The target is a 2',5' RNA ligase family protein from Planococcaceae.

Target sequence: MQAIVLRFDYQSSGAIENLQNQAKTVSINPNQIFPPHITLQTYTQAHPLELKKAVESWAESFQQLPLSFDSLGFFKQQGSFFLAPVFTKSLAELHRAVNLSTREFSGQNRYYLPDHWVPHATVINNIAPPFWGPLFARLTLEFTPFQGKGIALECWSIRQQKAQTEWCIFLGE

Starting minibinder sequence: MEFIPFNAADLIKMLTTSPEFKKKVEYFEMVDDDELEIHFKDGRVVTFLFFGERDFVLVVRRDGSVPYFPRSN

Computed backbone of the complex, before any changes:
């Protein structure tokens, strides 16, 4: 599986990693936690260099975008805790541009299509119900809203719950 | 596995399993089954919003920033 993800500035990534580490101590979760990111789309099997070709013509000219992480969220079906960014016009435009440029690739996830997408940065996922209460309590107490920047697109190959970075394109300064 | 209901009352039960959390909470206000306000002793107010049967719960600051949630079919 491949993904195109938005990566953040150093301070935002550190804030999310801190929450990820706290969530791990509460839940003793054996699942892999990926580096802080917002997933823009996933593909069941796409060639990373073809994905790069699809976005590279515009990606370096797309301005780095402000992000404001102001909400904690939870997807009940997946047992996933996340931070929700403010859904700005620039974030919506970046997401739409990625999906449009890669529309010919098969195996896209419907929940990352523009009309289904809930923008989120995962803190921890696959949490069993007995740990939901302790996690809600810890994350509600520890989370403070913060602002940062989306600075780069990365392509990941995800295999056996591990992400390998295939390429990185920095957005325009 | 059975569908497990998850609403404001269920969340109160979950949050109160944490002694650290209980010490910091002044009171809960259930606005309805889909909205819970938490009033902390230090003056913070946090709102949980529940969105449909699917599906997810968010902690929203009292000053009214509500995250975007598209409705799919």
């Amino acid at each position: 599986m491949q993904a195109i993800v938005l990566r953040f500035d150093y301070q935002s990534s550190g804030a999310i990693e801190n929450l990820q580490n706290q969530a791990k101590t509460v839940s003793i979760n054996p699942n892999q936690i990926f580096p802080p990111h917002i997933t823009l789309q996933t593909y069941t099997q796409a060639h990373p260099l073809e994905l790069k070709k699809a976005v590279e013509s515009w990606a370096e000219s797309f301005q780095q975008l402000p992000l404001s992480f102001d909400s904690l969220g939870f997807f009940k079906q997946q047992g996933s805790f996340f931070l929700a960014p403010v859904f700005t016009k620039s974030l919506a435009e970046l997401h739409r541009a990625v999906n449009l440029s890669t529309r010919e690739f098969s195996g896209q996830n419907r929940y990352y299509l523009p009309d289904h997408w809930v923008p989120h940065a995962t803190v921890i996922n696959n949490i069993a119900p007995p740990f939901w209460g302790p996690l809600f309590a810890r994350l509600t107490l520890e989370f403070t809203p913060f602002q940062g920047k989306g600075i780069a697109l990365e392509c990941w190959s995800i295999r056996q719950q591990k992400a390998q970075t295939e390429w990185c394109i920095f957005l325009g300064e | 596995m059975e569908f497990i209901p998850f609403n404001a009352a269920d969340l109160i039960k979950m949050l109160t399993t944490s002694p650290e959390f209980k010490k910091k909470v002044e009171y809960f206000e259930m606005v309805d089954d889909d909205e819970l306000e938490i009033h902390f002793k230090d003056g913070r107010v946090v709102t949980f919003l529940f969105f449909g049967e699917r599906d997810f719960v968010l902690v929203v600051r009292r000053d009214g920033s509500v995250p975007y949630f598209p409705r799919s079919n």

All structures and binding outcomes here are computed predictions, not laboratory measurements.

Our first design makes the swaps Phe48Tyr and Arg61Asn in the starting binder. On its third strand, Phe48 rests against target Phe136 and Thr140; on its fourth, Arg61 meets target Pro145. Should we expect these swaps to leave binding intact, or change it?

Prediction: Change it, for the worse. Tyr48 keeps Phe136 and hydrogen-bonds to Thr140, while Asn61 still meets Pro145. A hydroxyl may be unwelcome on this largely nonpolar patch, though either swap could be responsible. The starting binder remains the template, the best design so far.

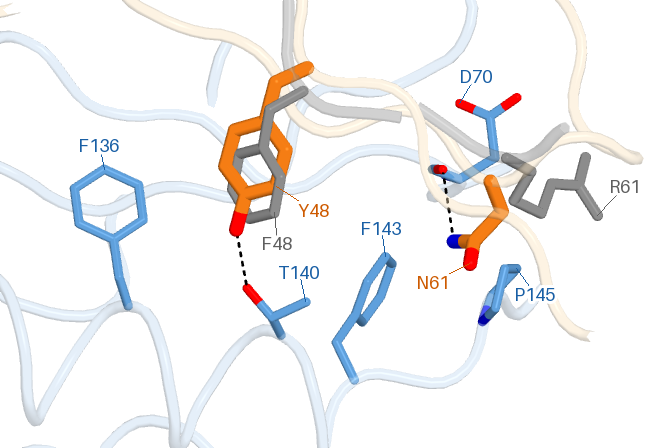
Arg61Asn and Phe48Tyr, with old side chains in gray, new ones in orange, and target residues including Phe136, Thr140 and Pro145 in blue. The close-ups each come from a single predicted structure, whose polar contacts are dashed; the text goes by what most predictions agree on, which may be fewer bonds.

Binder Glu20, in the second helix, touches target Leu141 near the like-charged Glu142. Binder Val60, on the fourth strand, grazes target Ser71. Is a design with Glu20Gln and Val60Ile better than the template, worse, or the same?

Prediction: Worse. Gln20 has no lasting contact, and Ile60 still only grazes Ser71. Removing the repulsion brings no net benefit here, and the contacts do not clearly explain why.

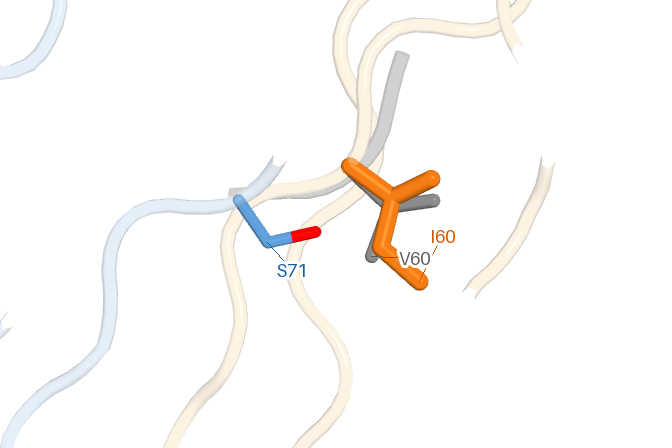
Val60Ile beside target Ser71.

Now take Ile4Trp, Leu11Met, Ser18Val and Asp55Asn. Binder loop residues Ile4 and Ser18 scarcely reach target Lys76 and Ala137, respectively. Leu11, in the first helix, touches target Phe136, and Asp55, on the fourth strand, pairs backbones with target Lys76. What consequence do these swaps have for binding?

Prediction: Binding becomes much stronger, and this design becomes the template. Trp4 lies against target Lys76 and Trp132, and Val18 against Gly133, Pro134 and Ala137. Met11 and Asn55 keep the old contacts, with Asn55 adding target Gln77. Fuller nonpolar coverage of the target's helical surface probably helps, but no single swap can be credited.

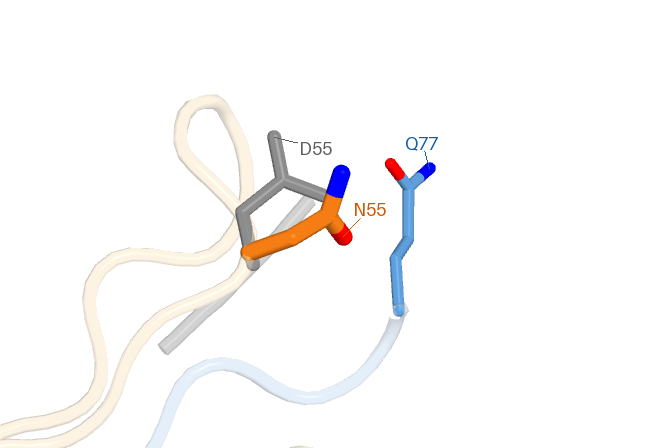
Asp55Asn beside target Gln77.

In the binder, helical Lys24 touches target Leu141, while on the third strand Arg44 hydrogen-bonds to that leucine's backbone and Val46 meets target Thr140. Loop residue Phe69 has no regular partner. What do Lys24Leu, Arg44Tyr, Val46Trp and Phe69Met do to the strength of the complex?

Prediction: They weaken it greatly. Leu24 and Trp46 keep their partners and Met69 finds none, but Tyr44 loses the hydrogen bond. That loss, or crowding by the tryptophan, may be the cause.

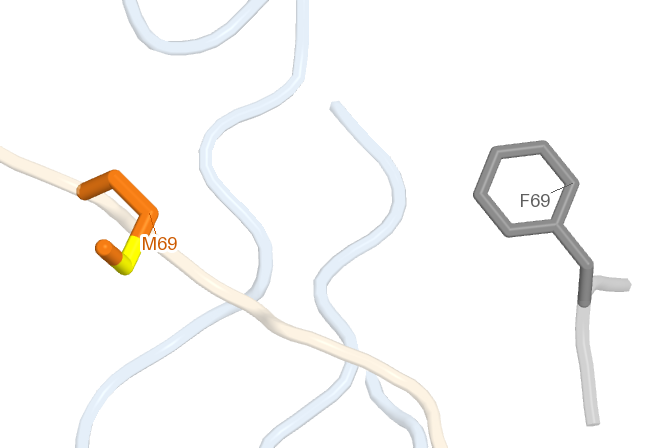
Phe69Met, with the old binder overlaid on the new pose and no target residue near enough to draw.

On the binder's fourth strand, Phe56 lies against target Phe75, and Leu58 against target Phe82. In which direction do Phe56Ile and Leu58Ile push binding?

Prediction: Upward, and both swaps enter the template. The isoleucines keep the same partners, while binder Val57 gains contact with target Phe136, and binder Pro67 with target Ala84. Beta-branched side chains favor strands, so they may steady the segment that pairs with the target's sheet.

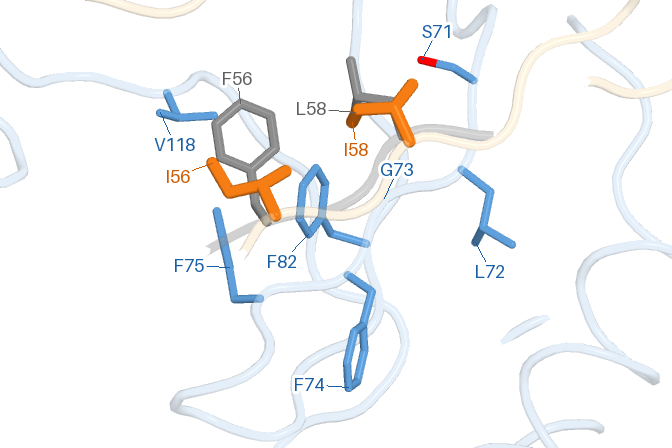
Leu58Ile and Phe56Ile with target Ser71 through Phe75, Phe82 and Val118.

Binder Arg61 touches target Pro145 and hydrogen-bonds to the backbone of target Phe143. In the binder's tail, Pro70 sits against target Asp115, His116 and Trp117. Are Arg61Pro and Pro70Ser expected to increase affinity?

Prediction: Yes, an increase is expected, and the template takes both. Pro61 nestles against Phe143 and Pro145, while Ser70 only brushes Asp115. Binder Asp63 now reaches Pro145, and binder Ser65 gains a backbone hydrogen bond with target Asp70. Proline's rigidity may set up the following loop, although its effect is not isolated.

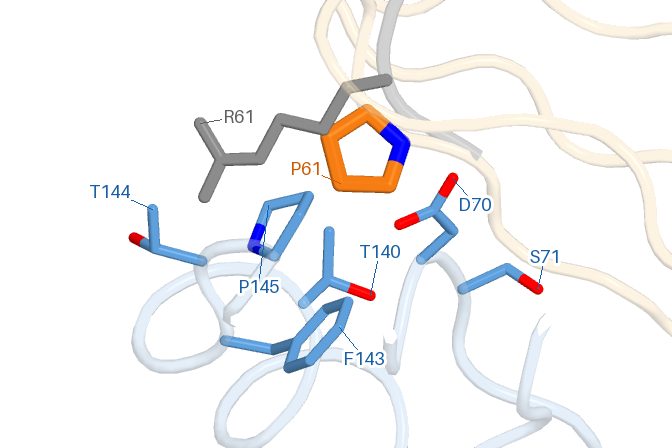
Arg61Pro among target residues including Asp70, Phe143 and Pro145.

Consider Phe48Trp, Ile56Thr, Pro61Glu and Gly64Asp. Phe48 touches target Phe136 and Thr140, Ile56 target Phe75 and Val118, and Pro61 target Phe143 and Pro145. Loop residue Gly64 skims target Asp70 and Pro145. Should we expect binding to stay intact, or change?

Prediction: Change, and much for the worse. The binder adopts a different pose. Trp48 finds many partners, including target Phe74, Phe81 and Leu139, but Thr56 and Asp64 make only glancing contact, and Glu61 holds none. A well-surrounded tryptophan apparently cannot offset nonpolar contacts lost elsewhere.

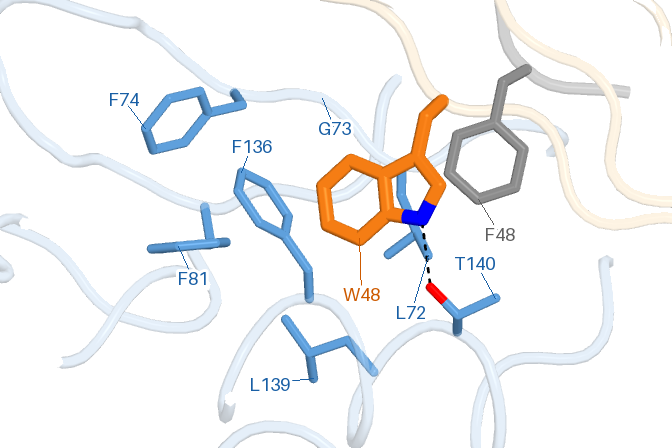
Phe48Trp near target Phe74, Phe81, Phe136 and Thr140, with the old binder overlaid on the new pose.

Toward the binder's ends, Met1 touches target Pro130 and Tyr68 touches target Phe87. Binder Arg44 and Asn55 hydrogen-bond to the backbones of target Leu141 and Lys76, respectively. Is a design with Met1Leu, Arg44Lys, Asn55Glu and Tyr68Ser better than the template, worse, or the same?

Prediction: Worse. Leu1 and Ser68 let go, Lys44 merely brushes target Phe143, and Glu55 moves onto target Phe75. The pose shifts: binder Arg54 now pairs with Lys76, and binder Val57 loses its backbone bond to target Phe74, suggesting a strand that has slipped out of register.

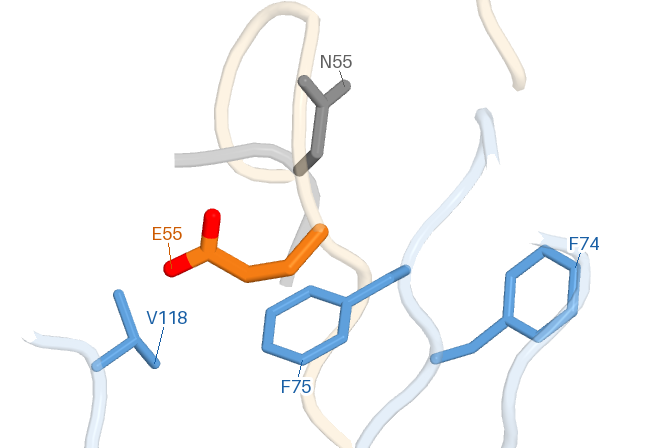
Asn55Glu near target Phe74, Phe75 and Val118, with the old binder overlaid on the new pose.

Binder Met11 leans on target Phe136, and the binder's terminal Asn73 on target His116. What consequence do Met11Trp and Asn73Leu have for binding?

Prediction: Binding becomes weaker. Trp11 adds target Phe74, while Leu73 only skims target Tyr111 and His116. Binder Leu15 loses target Phe136 and Ala137, and binder Phe6 loses target Lys76, so the large ring may be displacing its neighbors.

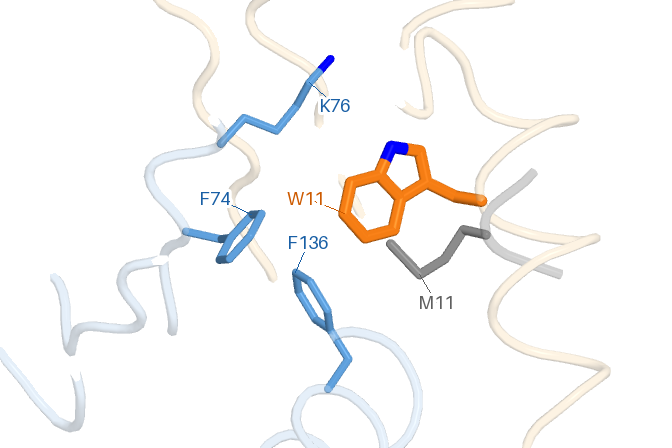
Met11Trp with target Phe74, Lys76 and Phe136.

Return to binder Phe48, against target Phe136 and Thr140, and binder Ser70, just within reach of target Asp115. What do Phe48Asp and Ser70Asn do to the strength of the complex?

Prediction: They weaken it sharply. Asn70 gains a hydrogen bond to the Asp115 backbone, but Asp48 hardly reaches Phe136, and binder Val46 loses Thr140. The likely cost is replacing an aromatic ring with a short, charged side chain on a greasy surface.

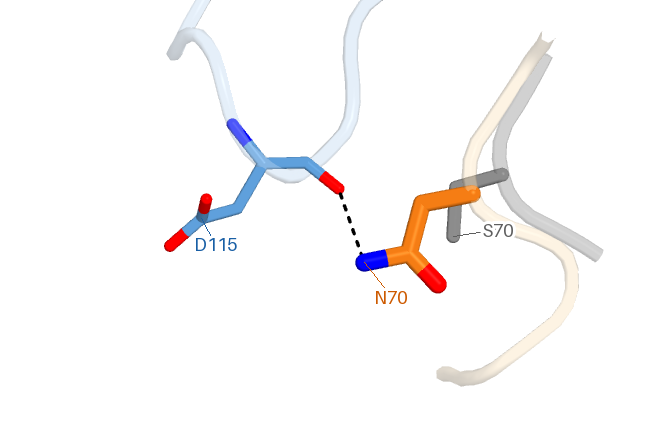
Ser70Asn beside target Asp115.

Binder Val57 pairs backbones with target Phe74, and its side chain touches both that residue and target Phe136. Binder Val60 lightly brushes target Asp70 and Ser71. In which direction do Val57Leu and Val60Ala push binding?

Prediction: Downward. Leu57 keeps the backbone bond and Phe136 but no longer fits snugly against Phe74, and Ala60 only grazes Ser71. Both swaps remove beta-branching, which may loosen the strand.

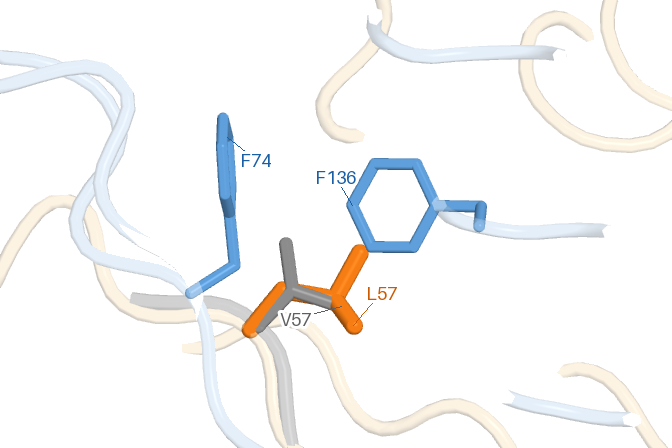
Val57Leu with target Phe74 and Phe136.

Next come Phe40Gly, Phe48Tyr, Val57Tyr and Phe69Trp. Phe40, on the binder's second strand, touches target Leu141. Phe48 and Val57 together cover target Phe74, Phe136 and Thr140, and in this template Phe69 meets target Val118. Are these swaps expected to increase affinity?

Prediction: No; a large decrease is expected. The binder cannot be placed reliably, so there are no new contacts to interpret. Glycine may hollow out the binder's core while the tyrosines crowd the interface, but that is conjecture.

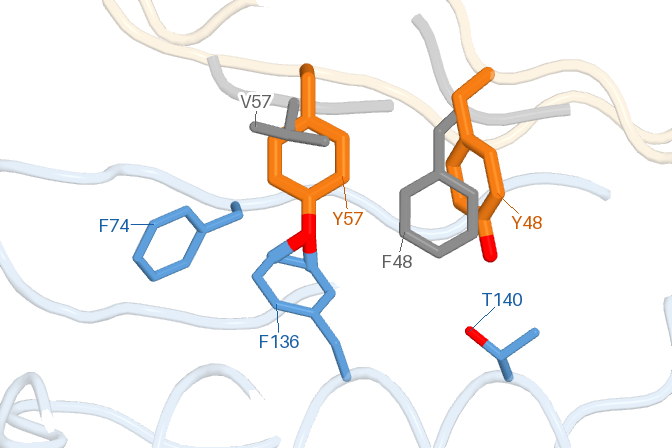
Val57Tyr and Phe48Tyr with target Phe74, Phe136 and Thr140.

Suppose we combine Phe48Trp with Asn55Tyr. The old residues supply the contact with target Phe136 and Thr140 and the backbone pairing with target Lys76, respectively. Should we expect this pair to leave binding intact, or change it?

Prediction: Change it, greatly for the worse. Trp48 keeps both partners, but Tyr55 settles on target Phe75 and Val118, which binder Ile56 gives up. The pose shifts, and binder Val57 loses its backbone bond to target Phe74. Tyrosine may pull the strand out of register by competing for its neighbor's site, though Trp48 may contribute.

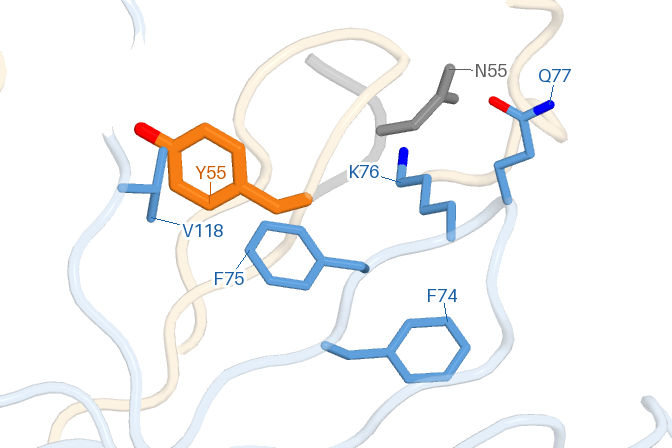
Asn55Tyr with target Phe74 through Gln77 and Val118.

Binder Met1 rests on target Pro130, and binder Val18 on target Pro134 and Ala137. Is a design with Met1Asn and Val18Glu better than the template, worse, or the same?

Prediction: About the same, so the template stays. Asn1 only skims target Lys76, while Glu18 keeps both partners and adds target Gly133. These loop positions may be exposed enough to leave polar groups in water.

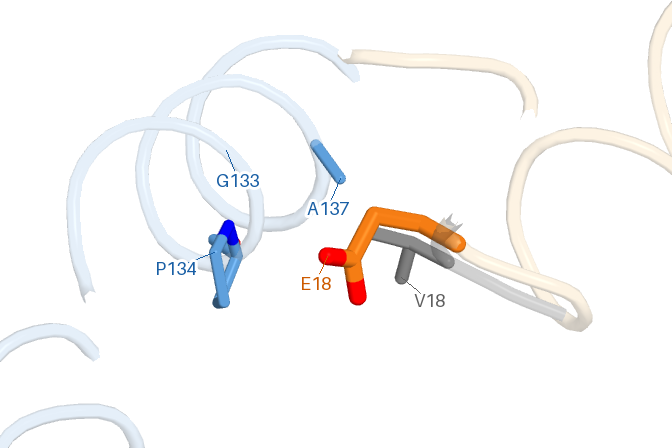
Val18Glu with target Gly133, Pro134 and Ala137.

Binder Val57 holds its backbone bond to target Phe74 and its place beside target Phe136. In the following loop, Ser65 hydrogen-bonds to target Asp70. What consequence do Val57Lys and Ser65Arg have for binding?

Prediction: Binding becomes far weaker. The pose shifts, Lys57 moves to target Ser71, and the backbone bonds to target Phe74 and Lys76 disappear. Arg65 finds no stable partner, despite Asp70's opposite charge. Lysine's charge is probably hard to bury among the aromatic rings.

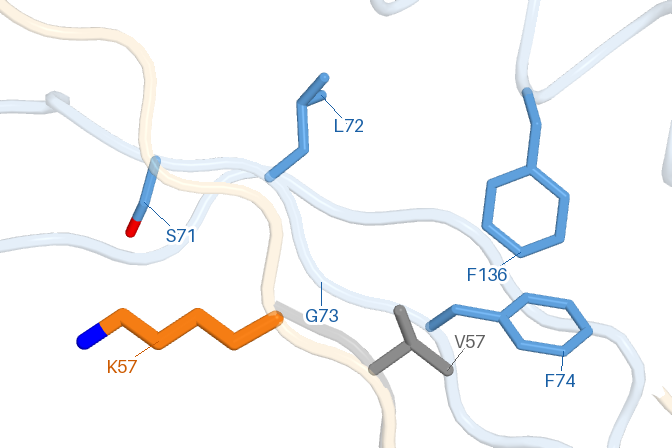
Val57Lys with target Ser71 through Phe74 and Phe136.

From the binder's second helix, Phe21 touches target Ala137, Thr140 and Leu141, while loop residue Asp63 touches target Pro145. What do Phe21Met and Asp63Glu do to the strength of the complex?

Prediction: Nothing notable, and neither is kept. Met21 retains only Ala137, and Glu63 stays on Pro145. Binder Glu20 and Phe40 pick up Leu141 and Thr140, respectively, which may compensate for the missing ring.

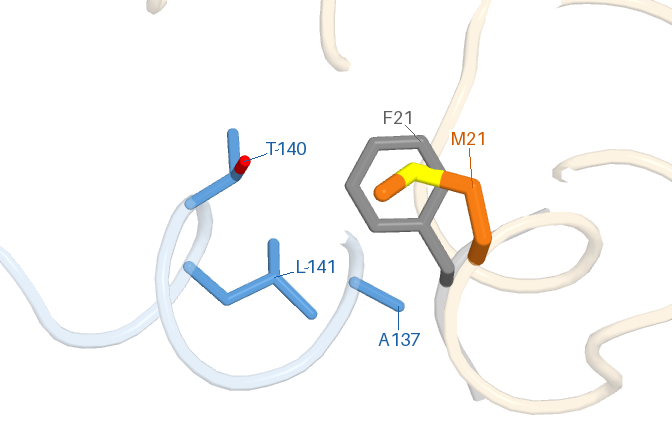
Phe21Met with target Ala137, Thr140 and Leu141.

In the binder's opening loop, Phe3 touches target Pro129 and Trp132, and Phe6 sits among target Phe74, Lys76, Trp132 and Phe136. Binder Glu20 grazes target Leu141, and binder Val46 meets target Thr140. In which direction do Phe3Glu, Phe6Met, Glu20Val and Val46Ile push binding?

Prediction: Steeply downward. Glu3 loses hold, Met6 only brushes Lys76, and Val20 and Ile46 make faint contact. Binder Arg44 and Asn55 also lose their bonds to the target's backbone. Removing both rings from the aromatic cluster is a plausible cause, though no swap is tested alone.

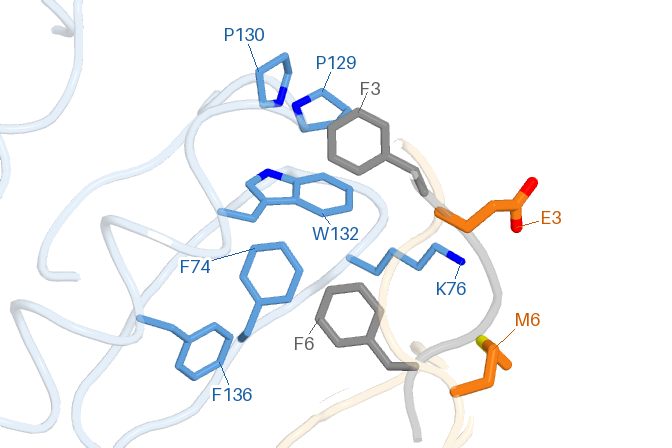
Phe6Met and Phe3Glu among target residues including Phe74, Pro129, Trp132 and Phe136.

The best design overall carries Ile4Trp, Leu11Met, Ser18Val, Asp55Asn, Phe56Ile, Leu58Ile, Arg61Pro and Pro70Ser. It is predicted to bind far better than the start, with a confidently modelled interface.

Final sequence: MEFWPFNAADMIKMLTTVPEFKKKVEYFEMVDDDELEIHFKDGRVVTFLFFGERNIVIVVPRDGSVPYFSRSN

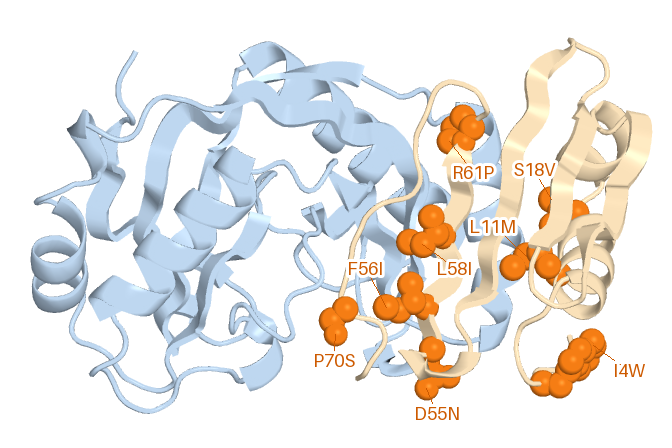
The final complex, with the target in pale blue, the binder in pale orange, and side chains that differ from the start as orange spheres.

What, then, does this target want? The predictions favor a binder strand held in register, with Asn55, Val57 and Val59 pairing with the backbones of target Lys76, Phe74 and Leu72. They favor beta-branched, nonpolar side chains from 56 to 59, then proline at 61 and a serine at 65 that hydrogen-bonds to target Asp70.

They also favor nonpolar coverage of target Trp132, Phe136, Ala137 and Thr140, supplied by binder phenylalanines at 3, 6 and 48 and moderately sized side chains at 11, 14 and 15, with binder Arg44 bonding to the backbone of target Leu141. Binder positions 1, 18, 21 and 63 appear more forgiving.

The predictions disfavor charge or extra bulk at 48 and 57, tryptophan at 11, and glutamate or tyrosine at 55, although each was tried only alongside other swaps. Extra contacts for one side chain seem a poor trade when they disturb its neighbors or the strand pairing.